Q: The target is an ESAT-6-like protein from Actinomycetes, and the binder is a 90-residue minibinder.

Target sequence: MAHSFDELVEIQRAANQAHNRVEELRDSYGPPASSTWTGEQTETWETAWRAWRDLARDVQTAVTEHAQEQGQSRHEVEEALKKAVRHGYEA

Starting binder: MSLYYRLLKNPSEEDIDEFIKFLKKEFKKNGLKFSKKLEKDIRKVLKKYKGRQMAFFIIMVIDEGVGQDHAQDALPVFDVLESAFFGLLD

Here is the predicted structure of the unmutated complex.
Amino acid sequence: MAHSFDELVEIQRAANQAHNRVEELRDSYGPPASSTWTGEQTETWETAWRAWRDLARDVQTAVTEHAQEQGQSRHEVEEALKKAVRHGYEA
Amino acid sequence: MSLYYRLLKNPSEEDIDEFIKFLKKEFKKNGLKFSKKLEKDIRKVLKKYKGRQMAFFIIMVIDEGVGQDHAQDALPVFDVLESAFFGLLD
Repeated sequence: MAHSFDELVEIQRAANQAHNRVEELRDSYGPPASSTWTGEQTETWETAWRAWRDLARDVQTAVTEHAQEQGQSRHEVEEALKKAVRHGYEA
Repeated sequence: MSLYYRLLKNPSEEDIDEFIKFLKKEFKKNGLKFSKKLEKDIRKVLKKYKGRQMAFFIIMVIDEGVGQDHAQDALPVFDVLESAFFGLLD
């Protein structure tokens, strides 16, 4: 069953929060091309990145199903979703 | 052996050039800009690191290079790289 648009906003918000953590870790550990990360740091980043990736795929799946149910293109739904997430406060 | 196997072990300059060409094509397909800085960082990682760590640093450099606003647009690129590199590692 397809998600409502409000549910899409919540899924997108969760994905954005997960990516914020990916960025925070990278900022903390240093630029990957010029820094030396420990194995533990690399594994920690990998775990965070994979968590984001899984949520981002959930967004894409949910967007596709919502677009099909509503007779909209994926692009139309994605644009509306980006606006809704930016217009509403995102923590 | 495959390009990706050679990238994980000990790539030649030709292997690196072929990989960069592939990435440019994938970025274009997905509406992403492939900057000179990103190319430089990828080349550095490919020369400095091996194996699993190198593969994650490639993903990490791409994630950094495309930025948060485009990270979801890059998922098809990440999918290809993850399948290619991590399929070979396990």

How do they sit together?

A: Every structure and effect on binding here is a computed prediction, with nothing measured. Binder helices 4 and 5 lay Ile59, Met60, Leu75 and Phe78 against a surface built around the target's Trp37, Trp45, Trp49 and Trp52. Nearby, binder Asp63, Asp79 and Glu82 pair with target arginines, while binder helix 3 rests on the target loop at Ala33.

Q: Each candidate is compared with the best design so far, the parent sequence. What does Asp41→Glu/Gln72→Arg do?

A: Asp41 rests on target Ala33, and Gln72 hydrogen-bonds to target Gln12 and touches Ala56. The candidate ranks about level, so the parent stays. Glu41 finds no steady partner. Arg72 adds bonds to target Gln60 and Glu78 but approaches target Arg74, where repulsion may offset the gain.

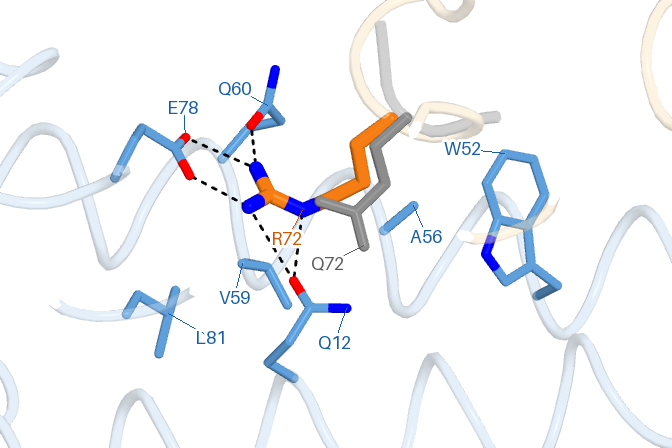
Gln72→Arg near target Gln12, Gln60 and Glu78, with the old side chain gray, the new one orange and target residues blue. Throughout, dashed lines are the polar contacts of just the one model drawn; a bond that most other predictions lack is treated as absent in the text.

Q: And Glu82→Tyr?

A: Glu82 lies on target Trp49 and forms salt bridges with Arg50 and Arg53. Predicted binding is essentially unchanged. Tyrosine keeps the Trp49 contact and hydrogen-bonds to target Glu46 and Arg50, apparently an even trade for the charge pairs.

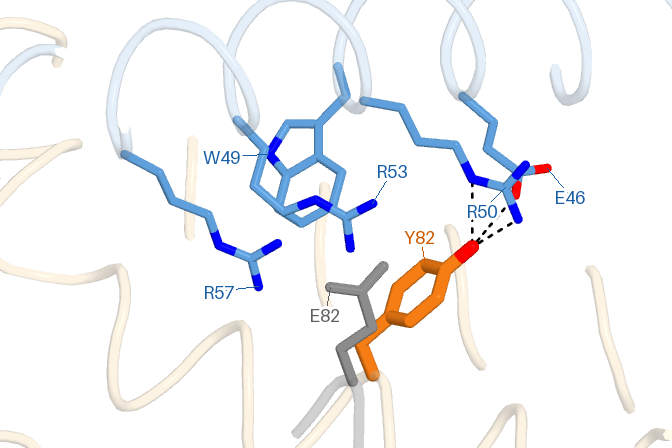
Glu82→Tyr beside target Glu46, Trp49, Arg50 and Arg53.

Q: How about Gln53→Val/Phe57→Gln?

A: Gln53 only grazes target Trp37 and Thr42, while Phe57 sits against Trp37. This scores alongside the parent. Val53 has no lasting contact and Gln57 merely brushes the target loop, suggesting that the phenylalanine contributes little.

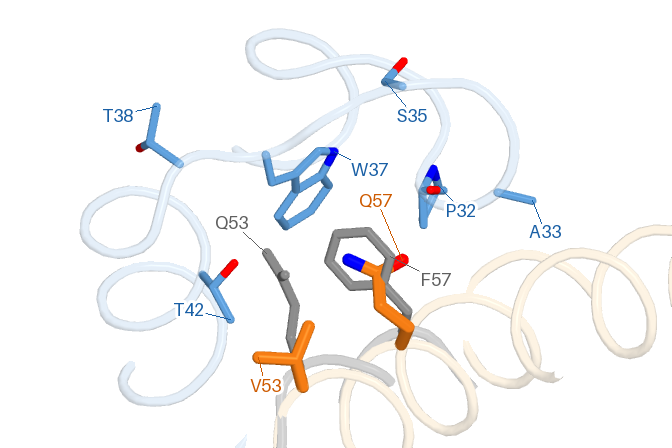
Gln53→Val/Phe57→Gln near target Pro32, Trp37 and Thr42.

Q: What happens with Phe56→Val/Gln68→Arg?

A: Phe56 leans on target Glu46 and Arg50. Gln68 touches target His19 and Glu23 and hydrogen-bonds to Asn20. The candidate is predicted to bind better and becomes the parent sequence. Val56 settles against target Thr42, Trp45 and Glu46. Arg68 keeps the Asn20 bond, forms a salt bridge with target Glu23 and reaches Tyr89. A snugger fit at 56 or the new charge pair could be responsible, but the changes come together, so neither can take the credit.

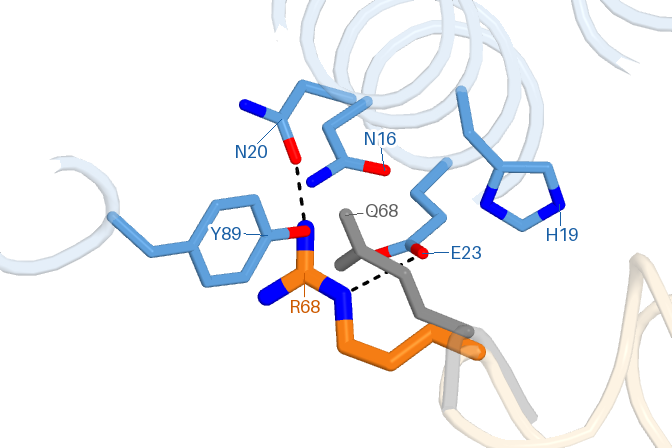
Gln68→Arg among target His19, Asn20, Glu23 and Tyr89.

Q: From that parent, what about Phe57→Tyr/Phe86→Tyr?

A: Phe57 now touches target Pro32 and Trp37, and Phe86 skims target Glu46 and Arg50. The ranking hardly moves, and neither change is kept. Tyr57 hydrogen-bonds to the target's Trp37 backbone and Tyr86 to its Glu46, but binder Lys48 loses its bonds to the target loop, perhaps cancelling the benefit.

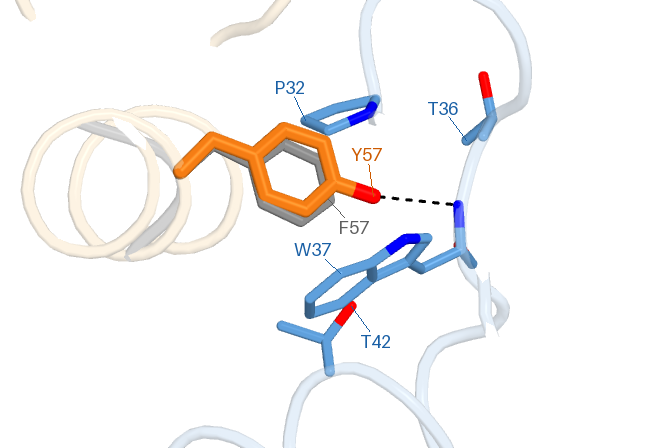
Phe57→Tyr beside target Pro32, Thr36, Trp37 and Thr42.

Q: And Glu64→Ser/Phe86→Met?

A: Glu64 lies against target Arg26, and Phe86 has only its glancing contacts. The candidate is predicted to bind about as well. Serine still touches Arg26 and methionine holds nothing steadily, so neither original side chain seems essential.

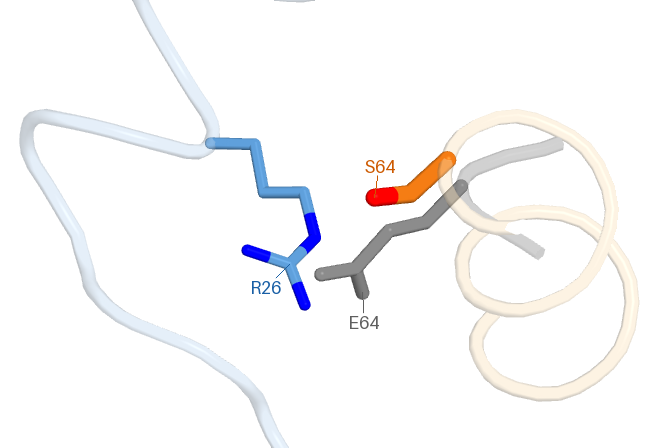
Glu64→Ser next to target Arg26.

Q: How does Ile59→Leu/Leu75→Met fare?

A: Ile59 touches target Trp45 and Trp49, while Leu75 covers target Trp52, Ala56 and Gln60. It ranks much like the parent. Leu59 retains only Trp49, whereas the longer Met75 also reaches target Arg53 and Arg57. These sites appear to tolerate similar hydrophobic side chains, though a loss and a gain could be cancelling.

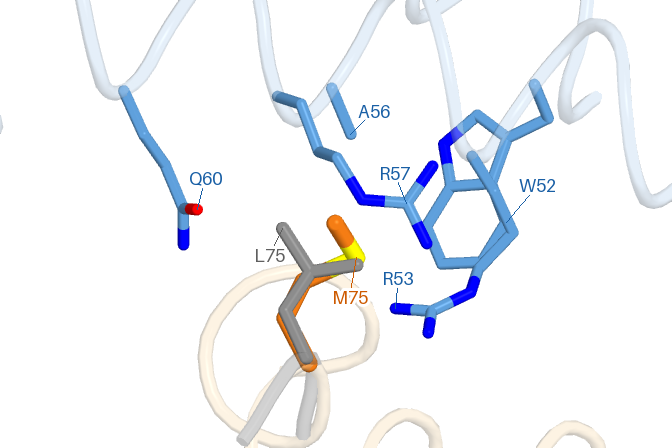
Leu75→Met against target Trp52, Arg53, Ala56, Arg57 and Gln60.

Q: What of Met60→Tyr/Leu75→Gln?

A: Met60 nestles among target Arg26, Pro32, Trp37 and Trp45, and Leu75 lies over target Trp52, Ala56 and Gln60. Predicted binding is weaker, so the parent stands. Both replacements keep those neighbours, and Gln75 even hydrogen-bonds to target Arg53, so their contacts do not explain the drop. A rigid ring may fit less well than flexible methionine, or a polar amide may be costly against tryptophan.

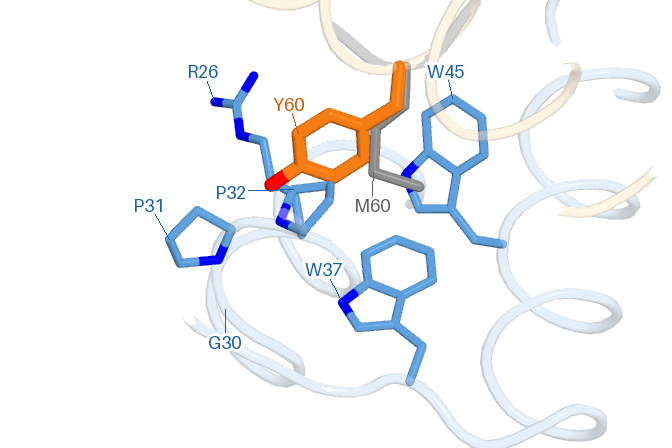
Met60→Tyr among target Arg26, Pro32, Trp37 and Trp45.

Q: What does Phe57→His do alone?

A: Phe57 rests on target Pro32 and Trp37. This candidate scores above the parent and replaces it. Histidine keeps a ring against Trp37 and hydrogen-bonds to target Thr42 and the Pro32 backbone. The site probably suits a compact ring with polar atoms. Polarity alone seems insufficient, since the earlier glutamine and tyrosine candidates, each carrying another change, make neither bond and gain nothing.

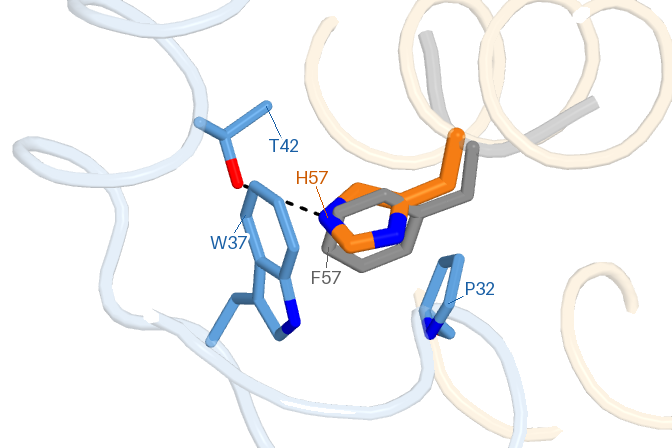
Phe57→His beside target Pro32, Trp37 and Thr42.

Q: With His57 in place, how about Phe86→Tyr?

A: Phe86 still just brushes target Glu46 and Arg50. The result scores level with the parent. Tyrosine hydrogen-bonds to Glu46 and lies on Arg50, but a bond at the interface's edge may be worth little more than the bonds to water it replaces.

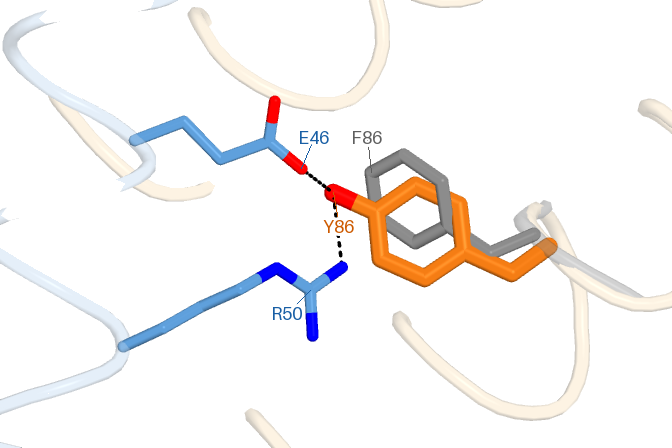
Phe86→Tyr near target Glu46 and Arg50.

Q: And Asp69→Tyr?

A: Asp69, in a binder loop, has no steady partner in this parent. Predicted binding stays about the same. The ring reaches Arg86 and Tyr89 near the target's C-terminus, a peripheral patch that seems to offer little.

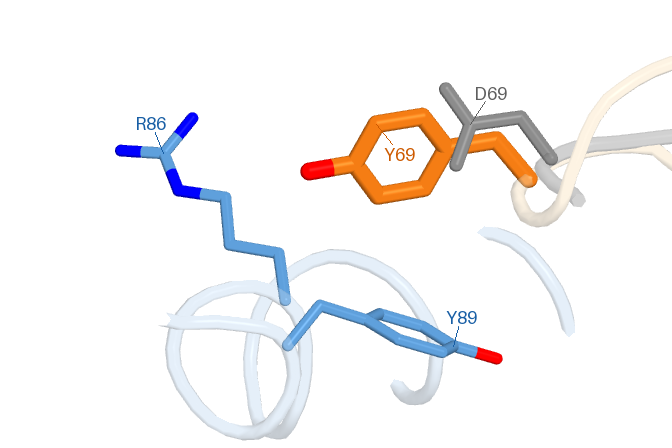
Asp69→Tyr beside target Arg86 and Tyr89.

Q: What about Gln53→Leu?

A: Gln53 now hydrogen-bonds to target Thr42 and the backbone of Trp37 and Thr38. The candidate ranks on a par with the parent. Leucine makes no stable contact, so those bonds look dispensable, although new bonds from binder Lys48 to the target loop may compensate.

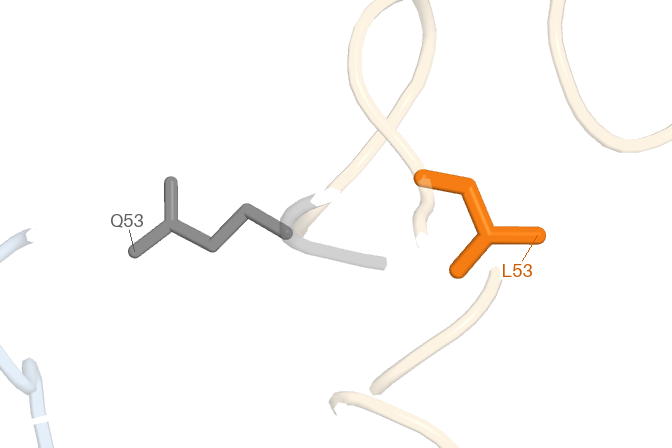
Gln53→Leu, with the old binder laid onto the new pose and no target residue close enough to be drawn.

Q: How does Asp41→Leu/Met60→Tyr compare?

A: Asp41 touches target Ala33, and Met60 sits among target Pro32, Trp37 and Trp45. The pair ranks worse and is dropped. Leu41 scarcely reaches Ala33. Tyr60 keeps methionine's neighbours and adds target Arg26, but binder His57 loses its bond to the Pro32 backbone. The bulkier ring may disturb the target loop, though Leu41 could also contribute.

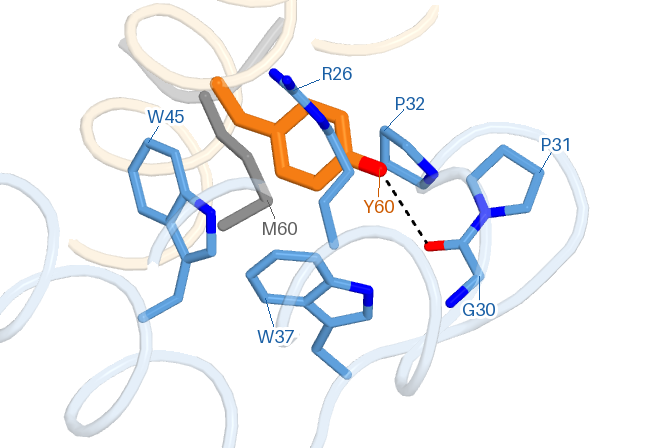
Met60→Tyr surrounded by target Arg26, Pro32, Trp37 and Trp45.

Q: And Lys48→Thr/Met60→Ile?

A: Lys48 hydrogen-bonds to target Thr36, and Met60 fills the space by target Pro32, Trp37 and Trp45. This scores far below the parent. The prediction settles on no reliable arrangement, so there are no new contacts to interpret. Threonine may be too short to reach the loop, or branched isoleucine may fit poorly in methionine's place.

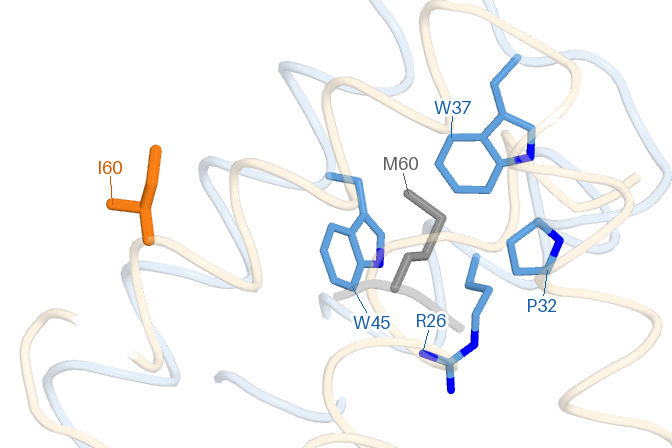
Met60→Ile, with the variant laid onto the earlier design's pose near target Arg26, Pro32, Trp37 and Trp45.

Q: What happens with Met60→Tyr/Gln72→Asn?

A: Met60 has those same neighbours. Gln72 hydrogen-bonds to target Gln12, touches Ala56 and bonds through its backbone to Gln60. The candidate is predicted to bind far worse. Tyr60 again adds target Arg26, while the shorter Asn72 keeps only the backbone bond. Tyr60 is common to three weaker candidates, making it a likely cause, and lost reach at 72 may deepen this drop.

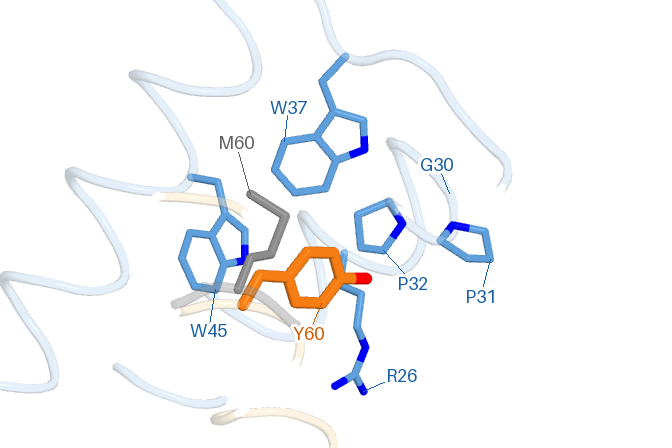
Met60→Tyr near target Arg26, Pro32, Trp37 and Trp45.

Q: How about Tyr49→Trp/Ile59→Met?

A: Tyr49 hydrogen-bonds to the target backbone at Ser35 and Trp37, and Ile59 lies on target Trp45 and Trp49. The ranking is about even. Lacking the hydroxyl, the new tryptophan only skims the loop, while Met59 keeps both of isoleucine's partners. Binder Gln53 and His57 also lose bonds to the loop backbone, suggesting that no single such bond is decisive.

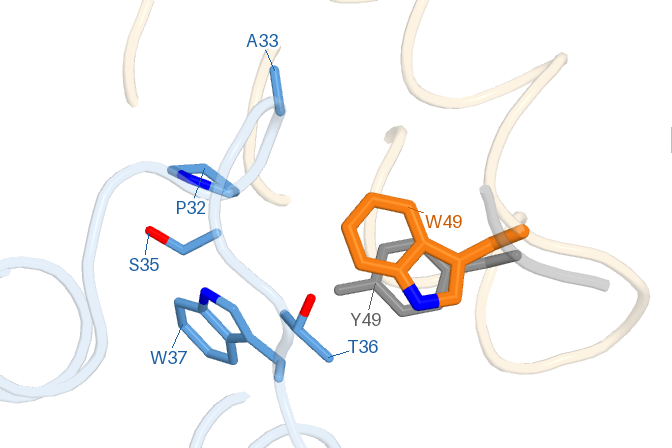
Tyr49→Trp along target Pro32, Ser35, Thr36 and Trp37.

Q: And Lys44→Ile?

A: Lys44 rests against target Ala33. Predicted binding is much the same, and the parent is retained. Isoleucine makes the same contact, which probably needs only some nonpolar surface rather than a charge.

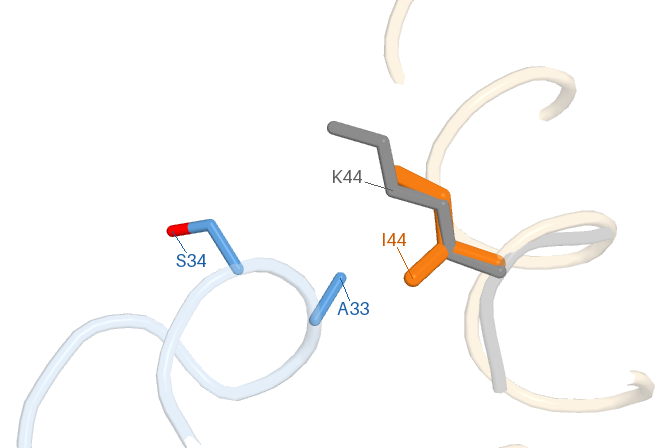
Lys44→Ile beside target Ala33 and Ser34.

Q: Which design is best overall?

A: The one carrying Phe56→Val/Phe57→His/Gln68→Arg. It ranks far better than the start, and its predicted interface is confident.

Final binder: MSLYYRLLKNPSEEDIDEFIKFLKKEFKKNGLKFSKKLEKDIRKVLKKYKGRQMAVHIIMVIDEGVGRDHAQDALPVFDVLESAFFGLLD

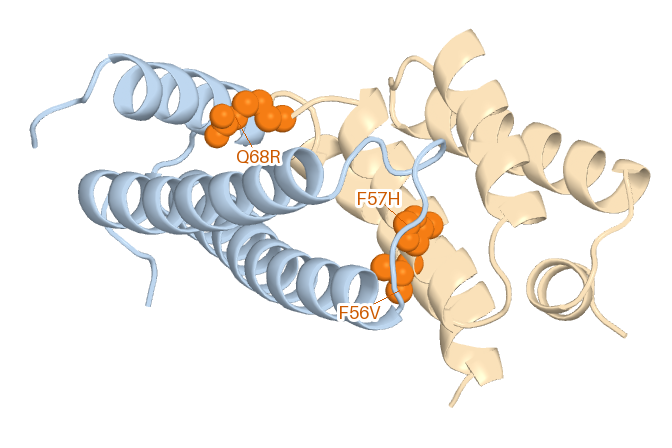
The whole final complex, with the target pale blue, the binder pale orange and the side chains that differ from the start as orange spheres.

Q: What does this target want from a binder?

A: The predictions favor a hydrophobic core on the target's tryptophans, supplied by binder Ile59, Met60, Leu75 and Phe78. Similar side chains are tolerated at 59 and 75. Position 60 is best left as methionine: every candidate with tyrosine or isoleucine there ranks worse, although each includes a second change.

Beside that core, the clearest preference is histidine at binder 57, touching target Trp37 and bonding to Thr42. A small hydrophobic residue at binder 56 and arginine at 68, opposite target Glu23, are favored as a pair. Binder Asp63 and Asp79 complement target Arg26 and Arg57 in the modelled complex, though neither is varied.

The predictions also argue for caution about shortening binder Lys48 or Gln72, or making Leu75 polar, since each occurs in a weaker candidate alongside a change at 60. Extra contacts from binder positions 69 and 86 bring no predicted gain, so fit at the core and the neighbouring target loop appears to matter more than reach around the rim.